Biochemist: What surface does this minibinder cover on its target, a DUF4843 domain-containing protein from Odoribacteraceae?

Target: MIEYGEGGEINFMSDYYLGQNSKPSWRDDVEKLHYEVNFGINPLGDSLLMDTLLIGVKISGIYADYPRKIVFTTKVPEQNALEVIYPDEYYVPADTGIAQFRILLKRPEIRNVEYTADLTFDYEKSDFKAGTAERQVFKLKVQNTVNMELWGTYKEEWDDYYSIFFGPYSETKARYLITKYGCTKLNEWAATDTFITQWITNVFYKDLEAYKANPANKPLIDENTGEWISIPKY

Starting binder: SALREEIRALERRVNDILDQFTDNSERAVKFRSRNRYIAKFVLDASKDPDLSDETLEQMTNFAKALVDLVEARKAKQ

In silico complex, binder last:
Amino acid sequence: MIEYGEGGEINFMSDYYLGQNSKPSWRDDVEKLHYEVNFGINPLGDSLLMDTLLIGVKISGIYADYPRKIVFTTKVPEQNALEVIYPDEYYVPADTGIAQFRILLKRPEIRNVEYTADLTFDYEKSDFKAGTAERQVFKLKVQNTVNMELWGTYKEEWDDYYSIFFGPYSETKARYLITKYGCTKLNEWAATDTFITQWITNVFYKDLEAYKANPANKPLIDENTGEWISIPKY
Amino acid sequence: SALREEIRALERRVNDILDQFTDNSERAVKFRSRNRYIAKFVLDASKDPDLSDETLEQMTNFAKALVDLVEARKAKQ
């Protein structure tokens, strides 16, 4: 094997920024080598099938005047293994030491379960060797979870306040509201004039009735009662 | 109108019930504050002269539900 192709040491980079003269720079700590996404708390709801992560790398040592290959690998647990998709072939451009690459994270089909993966390098298939030991793993966590805490409320607040607008809490109702109205932070949405206008004109009730009337729509079943979710009519 | 007068009376009723609360816990304080706000908002919104009778009736029905909520909460105190 020719040593000229040994090239350099590769590290994951959690953040980069344009520093002086618009040069990319590495400014972050090793404890930030992780990424989390929750498909449940998302205004696109079930229509969001993939999340795109831009993963950064930094190369130390000898630069090449030709593109150099990176191959990623994934280490997953026995249970709740995250599916990571590498849609591209990855190359660090000639004469450079910083690059970003897109990686796709698939929406979990099973709700309320945390899926994980450790993103690493395949050094035998890559044109680089390991750099700093602490920068050889980038941790991924993905879920499709909706609960009161993540939505920014709690049981007593719902029972004492939101129930007059929406009736009893259920995860199915929460997912419907998040997707229908884009309310990923419940209390911020409820503080808007739009929220009050929708309530005054019975929009919440009417919108659910329209959803029910469309036979193409899947039933929205309250997981606590086994019946259709309901919204009070006034 | 008759509906606007009823909404005014329901707003007063909400406040009268809330004034009878003796629980000073954080939860009870928030409950009173929020429900006074809602009742006042419904009253103020009902003053818009361009509201349909259908909308005023909906607002009246909501105000009645609000009275029922605060009565039920007071009864558990």

Structural biologist: A mostly helical patch, acidic around Glu157 and Asp160 and hydrophobic around Ile164, Phe165 and Trp199. The binder's second and third helices lie across it. All structures and outcomes here are computational predictions, plausible guesses rather than measured results.

Biochemist: What happens with lysine in place of Arg27 and tyrosine in place of Phe62 in the binder?

Structural biologist: That variant scores far below the starting design. Arg27 normally forms a salt bridge with the target's Asp160, while Phe62 nestles among its Ile164, Phe165, Trp199 and Tyr234. The mutant cannot be placed reliably, so its contacts are unknown.

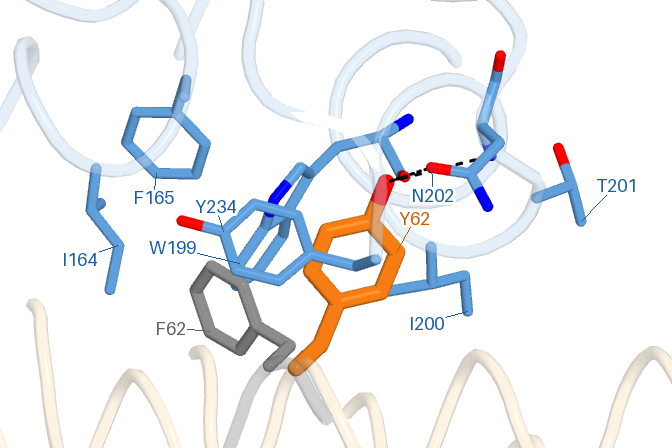
Tyrosine in place of Phe62 near the target's Ile164, Phe165, Trp199 and Tyr234, with the old side chain gray, the new orange and target residues blue. The close-ups each come from a single predicted structure, whose polar contacts are dashed; the text follows the consensus of the predictions, so the two can differ.

Biochemist: And alanine in place of Ile38, with tyrosine in place of Phe62?

Structural biologist: Predicted affinity is much lower, and the binding arrangement is again uncertain. Alanine may be too short to reach the target's Tyr161 as Ile38 does, and tyrosine's hydroxyl may suit the greasy pocket poorly.

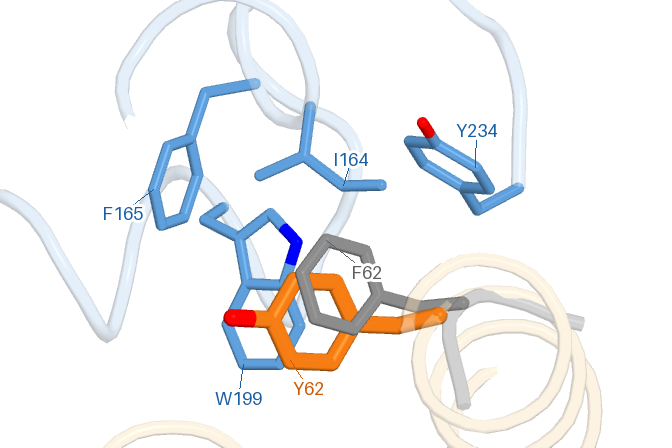
Tyrosine in place of Phe62, overlaid on the earlier design's pose, with target Ile164, Phe165, Trp199 and Tyr234.

Biochemist: What about lysine in place of Arg34 and leucine in place of Phe41?

Structural biologist: This comes out ahead in the prediction and becomes the running best. Lysine preserves the salt bridge to the target's Glu157 and the contact with Tyr161, and leucine still meets Ile196. Such similar contacts leave the gain unexplained.

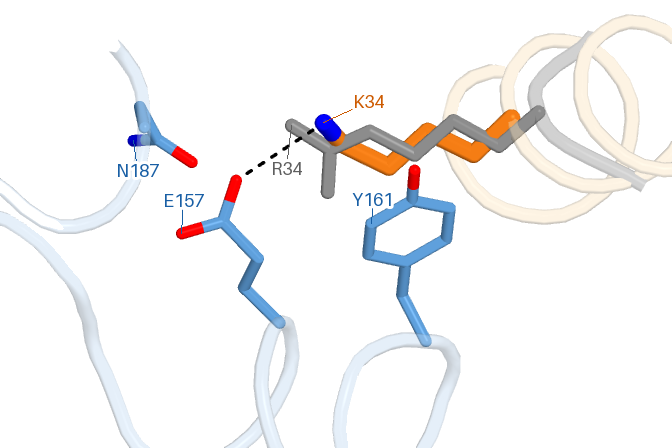
Lysine in place of Arg34, beside target Glu157 and Tyr161.

Biochemist: From there, histidine in place of Lys34 and leucine in place of Ile38?

Structural biologist: It scores about level, so the running best stays. Histidine, usually uncharged, keeps the target's Tyr161 but loses the Glu157 bridge, which may therefore be dispensable. Leucine touches Tyr161 and Phe165 just as isoleucine does.

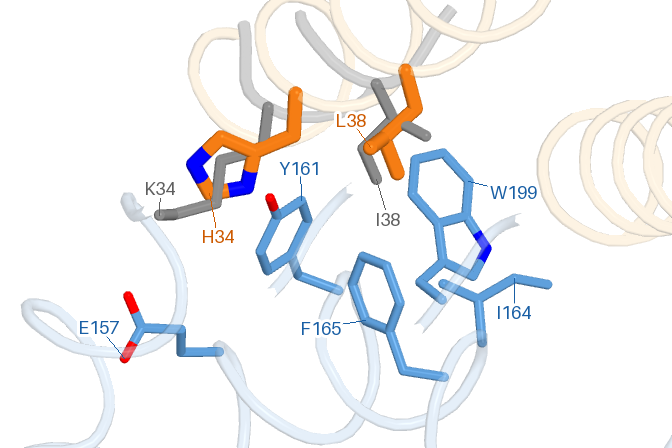
Histidine in place of Lys34 and leucine in place of Ile38, near target Glu157, Tyr161 and Phe165.

Biochemist: Phenylalanine in place of Leu41, and leucine in place of Phe62?

Structural biologist: The pair is predicted to diminish binding sharply. The restored Phe41 touches the target's Asp193 and Ile196. Leu62 keeps Trp199 and Tyr234 and gains Ile200, but loses Ile164 and Phe165, suggesting it is too small to span the pocket.

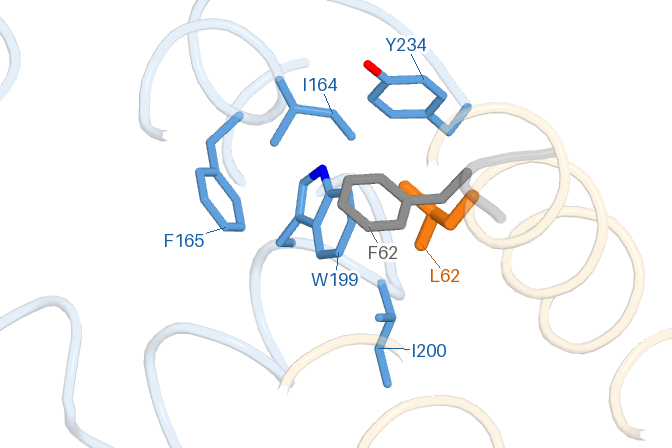
Leucine in place of Phe62, among target Ile164, Phe165, Trp199, Ile200 and Tyr234.

Biochemist: How about phenylalanine in place of Leu66 and isoleucine in place of Leu69?

Structural biologist: That badly underperforms the running best in silico. Both leucines rest against the target's Ile164. Extra bulk or altered branching might disturb the fit, but the modelled complex is too uncertain to tell.

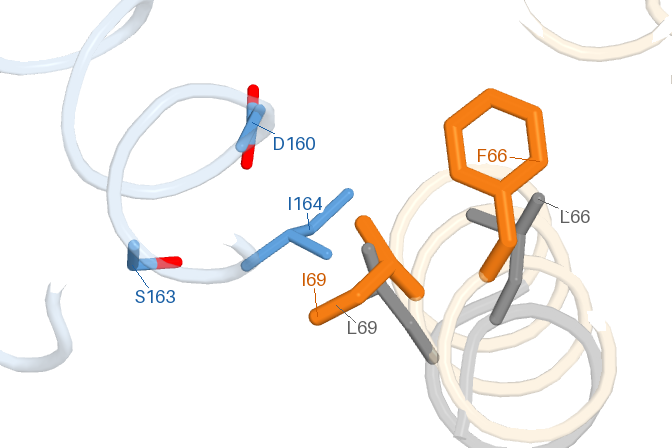
Phenylalanine in place of Leu66 and isoleucine in place of Leu69, near target Ile164.

Biochemist: Aspartate in place of Asn15, with arginine in place of Leu69?

Structural biologist: Predicted affinity is higher, making this the running best. Arginine retains leucine's contact with the target's Ile164 and adds hydrogen bonds to Ser163 and the backbone of Asp160 and Tyr161. Its long stem and charged tip seem suited to this boundary between greasy and acidic surfaces. Position 15 has no persistent target contact before or after, though an indirect contribution is possible.

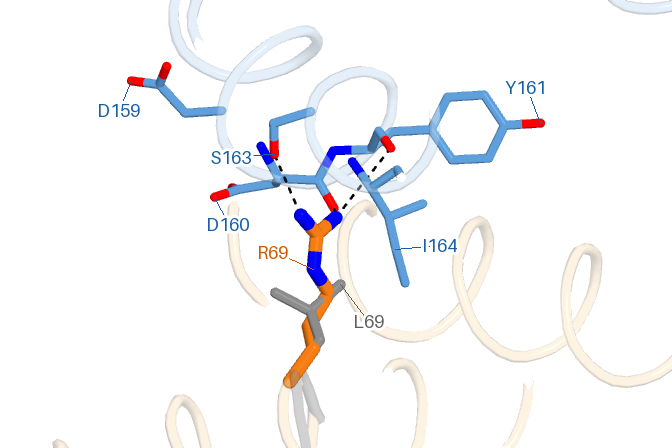
Arginine in place of Leu69, beside target Asp160, Tyr161, Ser163 and Ile164.

Biochemist: What do proline in place of Arg27 and glutamate in place of Leu41 do?

Structural biologist: They score below the running best. Proline forfeits the bridge to the target's Asp160 and only grazes Glu156. Glutamate keeps Ile196 but loses Trp199, which leucine now reaches, and its charge probably suits these hydrophobic neighbors poorly.

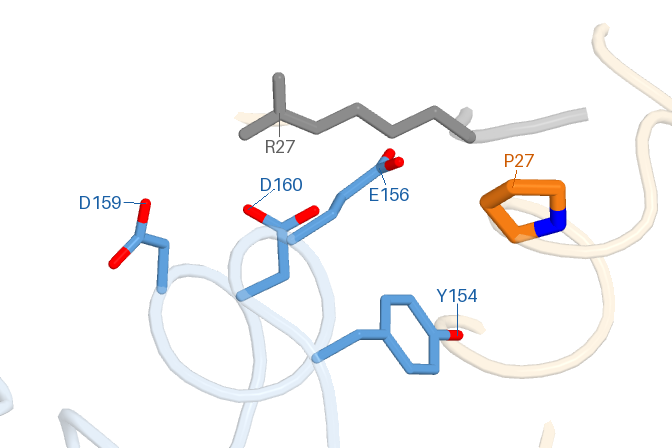
Proline in place of Arg27, near target Glu156 and Asp160.

Biochemist: And arginine in place of Ile38, with isoleucine in place of Phe62?

Structural biologist: This falls far behind in the prediction. Arg38 trades the target's Tyr161 for Trp199, bringing charge among aromatic rings. Ile62, like leucine earlier, loses Ile164 and Phe165. Either change could be costly.

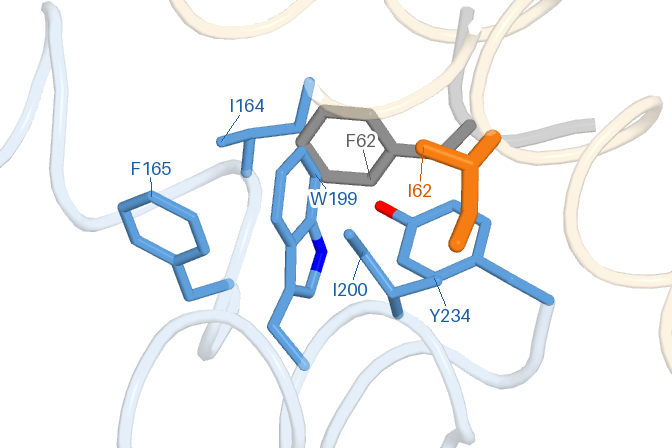
Isoleucine in place of Phe62, among target Ile164, Phe165, Trp199, Ile200 and Tyr234.

Biochemist: Histidine in place of Gln58 and isoleucine in place of Met59?

Structural biologist: Together they are predicted to boost binding, and both are carried forward. Histidine keeps glutamine's contacts with the target's Asn202 and Tyr234, adds Thr201 and hydrogen-bonds to the Tyr234 backbone. Isoleucine covers Ile200 as methionine does. A polar ring plausibly suits this edge, but the mutations' contributions cannot be separated.

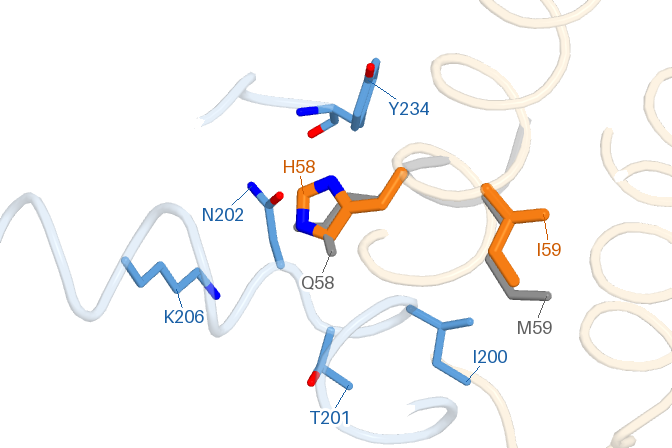
Histidine in place of Gln58 and isoleucine in place of Met59, near target Ile200, Thr201, Asn202 and Tyr234.

Biochemist: Then isoleucine in place of Leu41 and tyrosine in place of His58?

Structural biologist: Predicted affinity is essentially unchanged, and the running best stands. Ile41 shifts from the target's Ile196 to Ile200 while keeping Trp199. Tyr58 hydrogen-bonds to the backbone of Trp199 instead of Tyr234. These look like even exchanges.

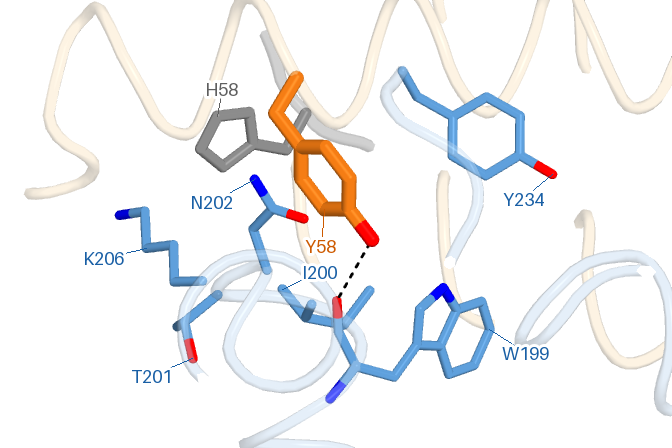
Tyrosine in place of His58, near target Trp199, Ile200, Asn202 and Tyr234.

Biochemist: What about leucine in place of Val42 and tyrosine in place of Phe62?

Structural biologist: The variant underperforms in silico. Leucine touches the target's Trp199 as valine does. Tyrosine holds Trp199 and Tyr234 but loses Ile164 and Phe165, perhaps because its hydroxyl prevents the ring from settling in.

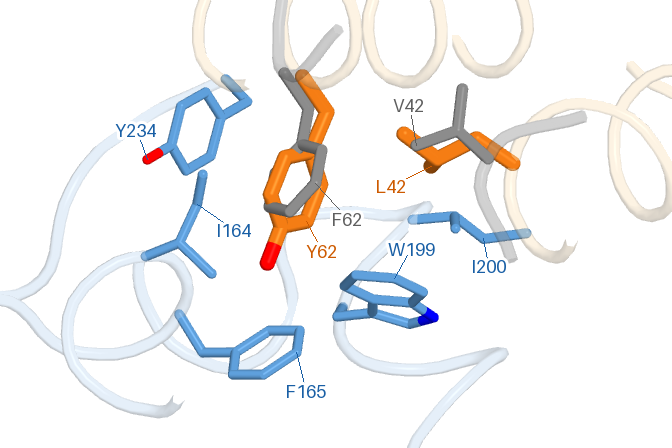
Leucine in place of Val42 and tyrosine in place of Phe62, near target Ile164, Phe165, Trp199 and Tyr234.

Biochemist: Lysine in place of Arg27, with tyrosine in place of Ile38?

Structural biologist: That scores well below the running best. Lysine bridges to the target's Glu156 instead of Asp160, and tyrosine meets Phe165 instead of Tyr161. The binder's Asn35 and Tyr37 also lose contacts, hinting that the second helix shifts.

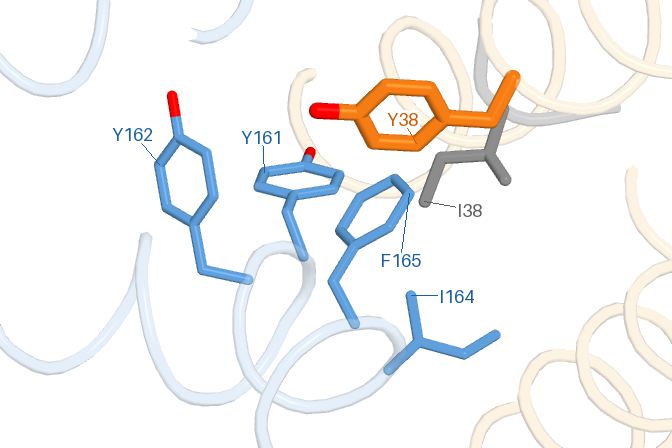
Tyrosine in place of Ile38, near target Tyr161 and Phe165.

Biochemist: And valine in place of Leu51, with tyrosine in place of Phe62?

Structural biologist: Predicted affinity is lower. Leu51, in a binder loop, merely brushes the target's Ile200, and valine makes no lasting contact. Tyr62 again loses Ile164 and Phe165, making it the likelier cause.

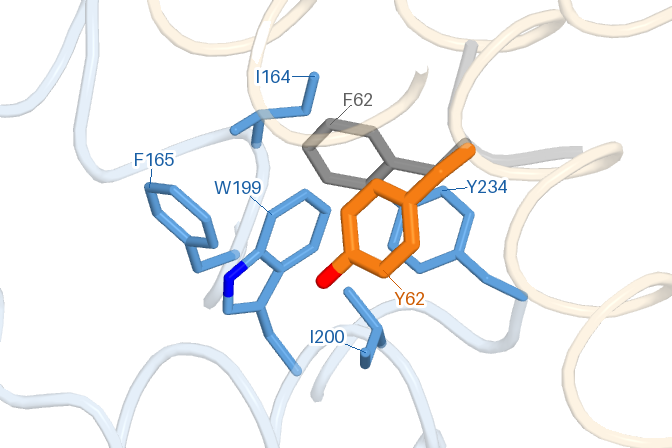
Tyrosine in place of Phe62, among target Ile164, Phe165, Trp199 and Tyr234.

Biochemist: How do glutamate in place of Leu41 and tryptophan in place of Leu66 fare?

Structural biologist: They come out behind in the prediction. Glutamate again loses the target's Trp199, while tryptophan's extra bulk finds no partner beyond Ile164, which leucine already touches.

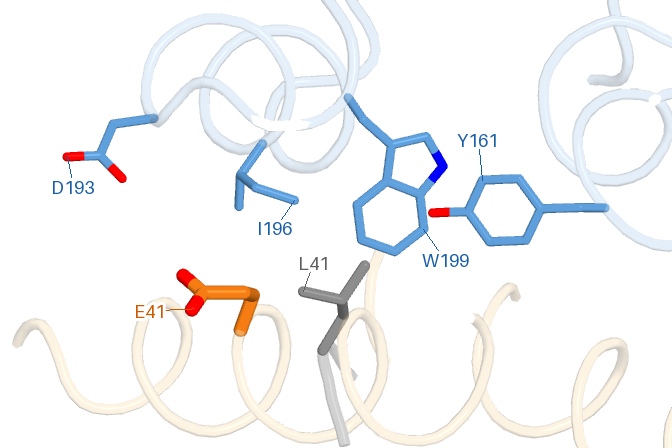
Glutamate in place of Leu41, near target Ile196 and Trp199.

Biochemist: Which design is best overall?

Structural biologist: The one carrying Asp15, Lys34, Leu41, His58, Ile59 and Arg69. It scores far above the start, with a confidently predicted interface.

Final binder: SALREEIRALERRVDDILDQFTDNSERAVKFRSKNRYIAKLVLDASKDPDLSDETLEHITNFAKALVDRVEARKAKQ

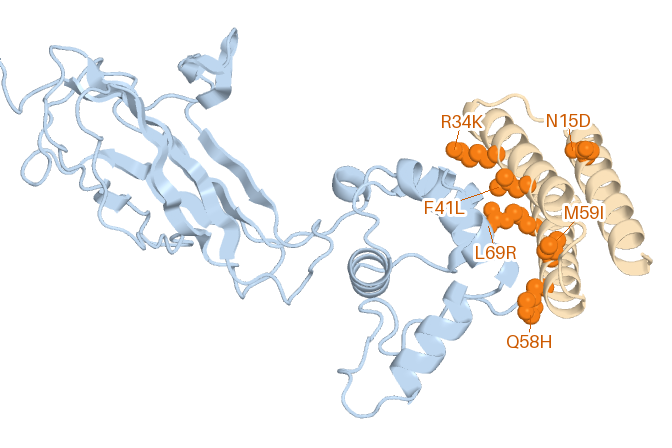
The final complex, with the target pale blue, the binder pale orange and side chains differing from the start as orange spheres.

Biochemist: So what does this target want from a binder?

Structural biologist: The predictions favor a hydrophobic core centered on the binder's Phe62, spanning the target's Ile164, Phe165, Trp199 and Tyr234. Around it, they favor medium aliphatic side chains: position 38 against Tyr161, 41 against Trp199, 59 against Ile200 and 66 against Ile164. At the acidic edge they favor arginine at 27 and 69, while 34 accepts lysine or histidine. Position 58 suits a ring that can hydrogen-bond to the target's backbone.

Because mutations come in pairs, individual blame is an inference. Still, the predictions argue against tyrosine, leucine or isoleucine at 62, lysine or proline at 27, alanine, arginine or tyrosine at 38, glutamate at 41, and bulky aromatics at 66.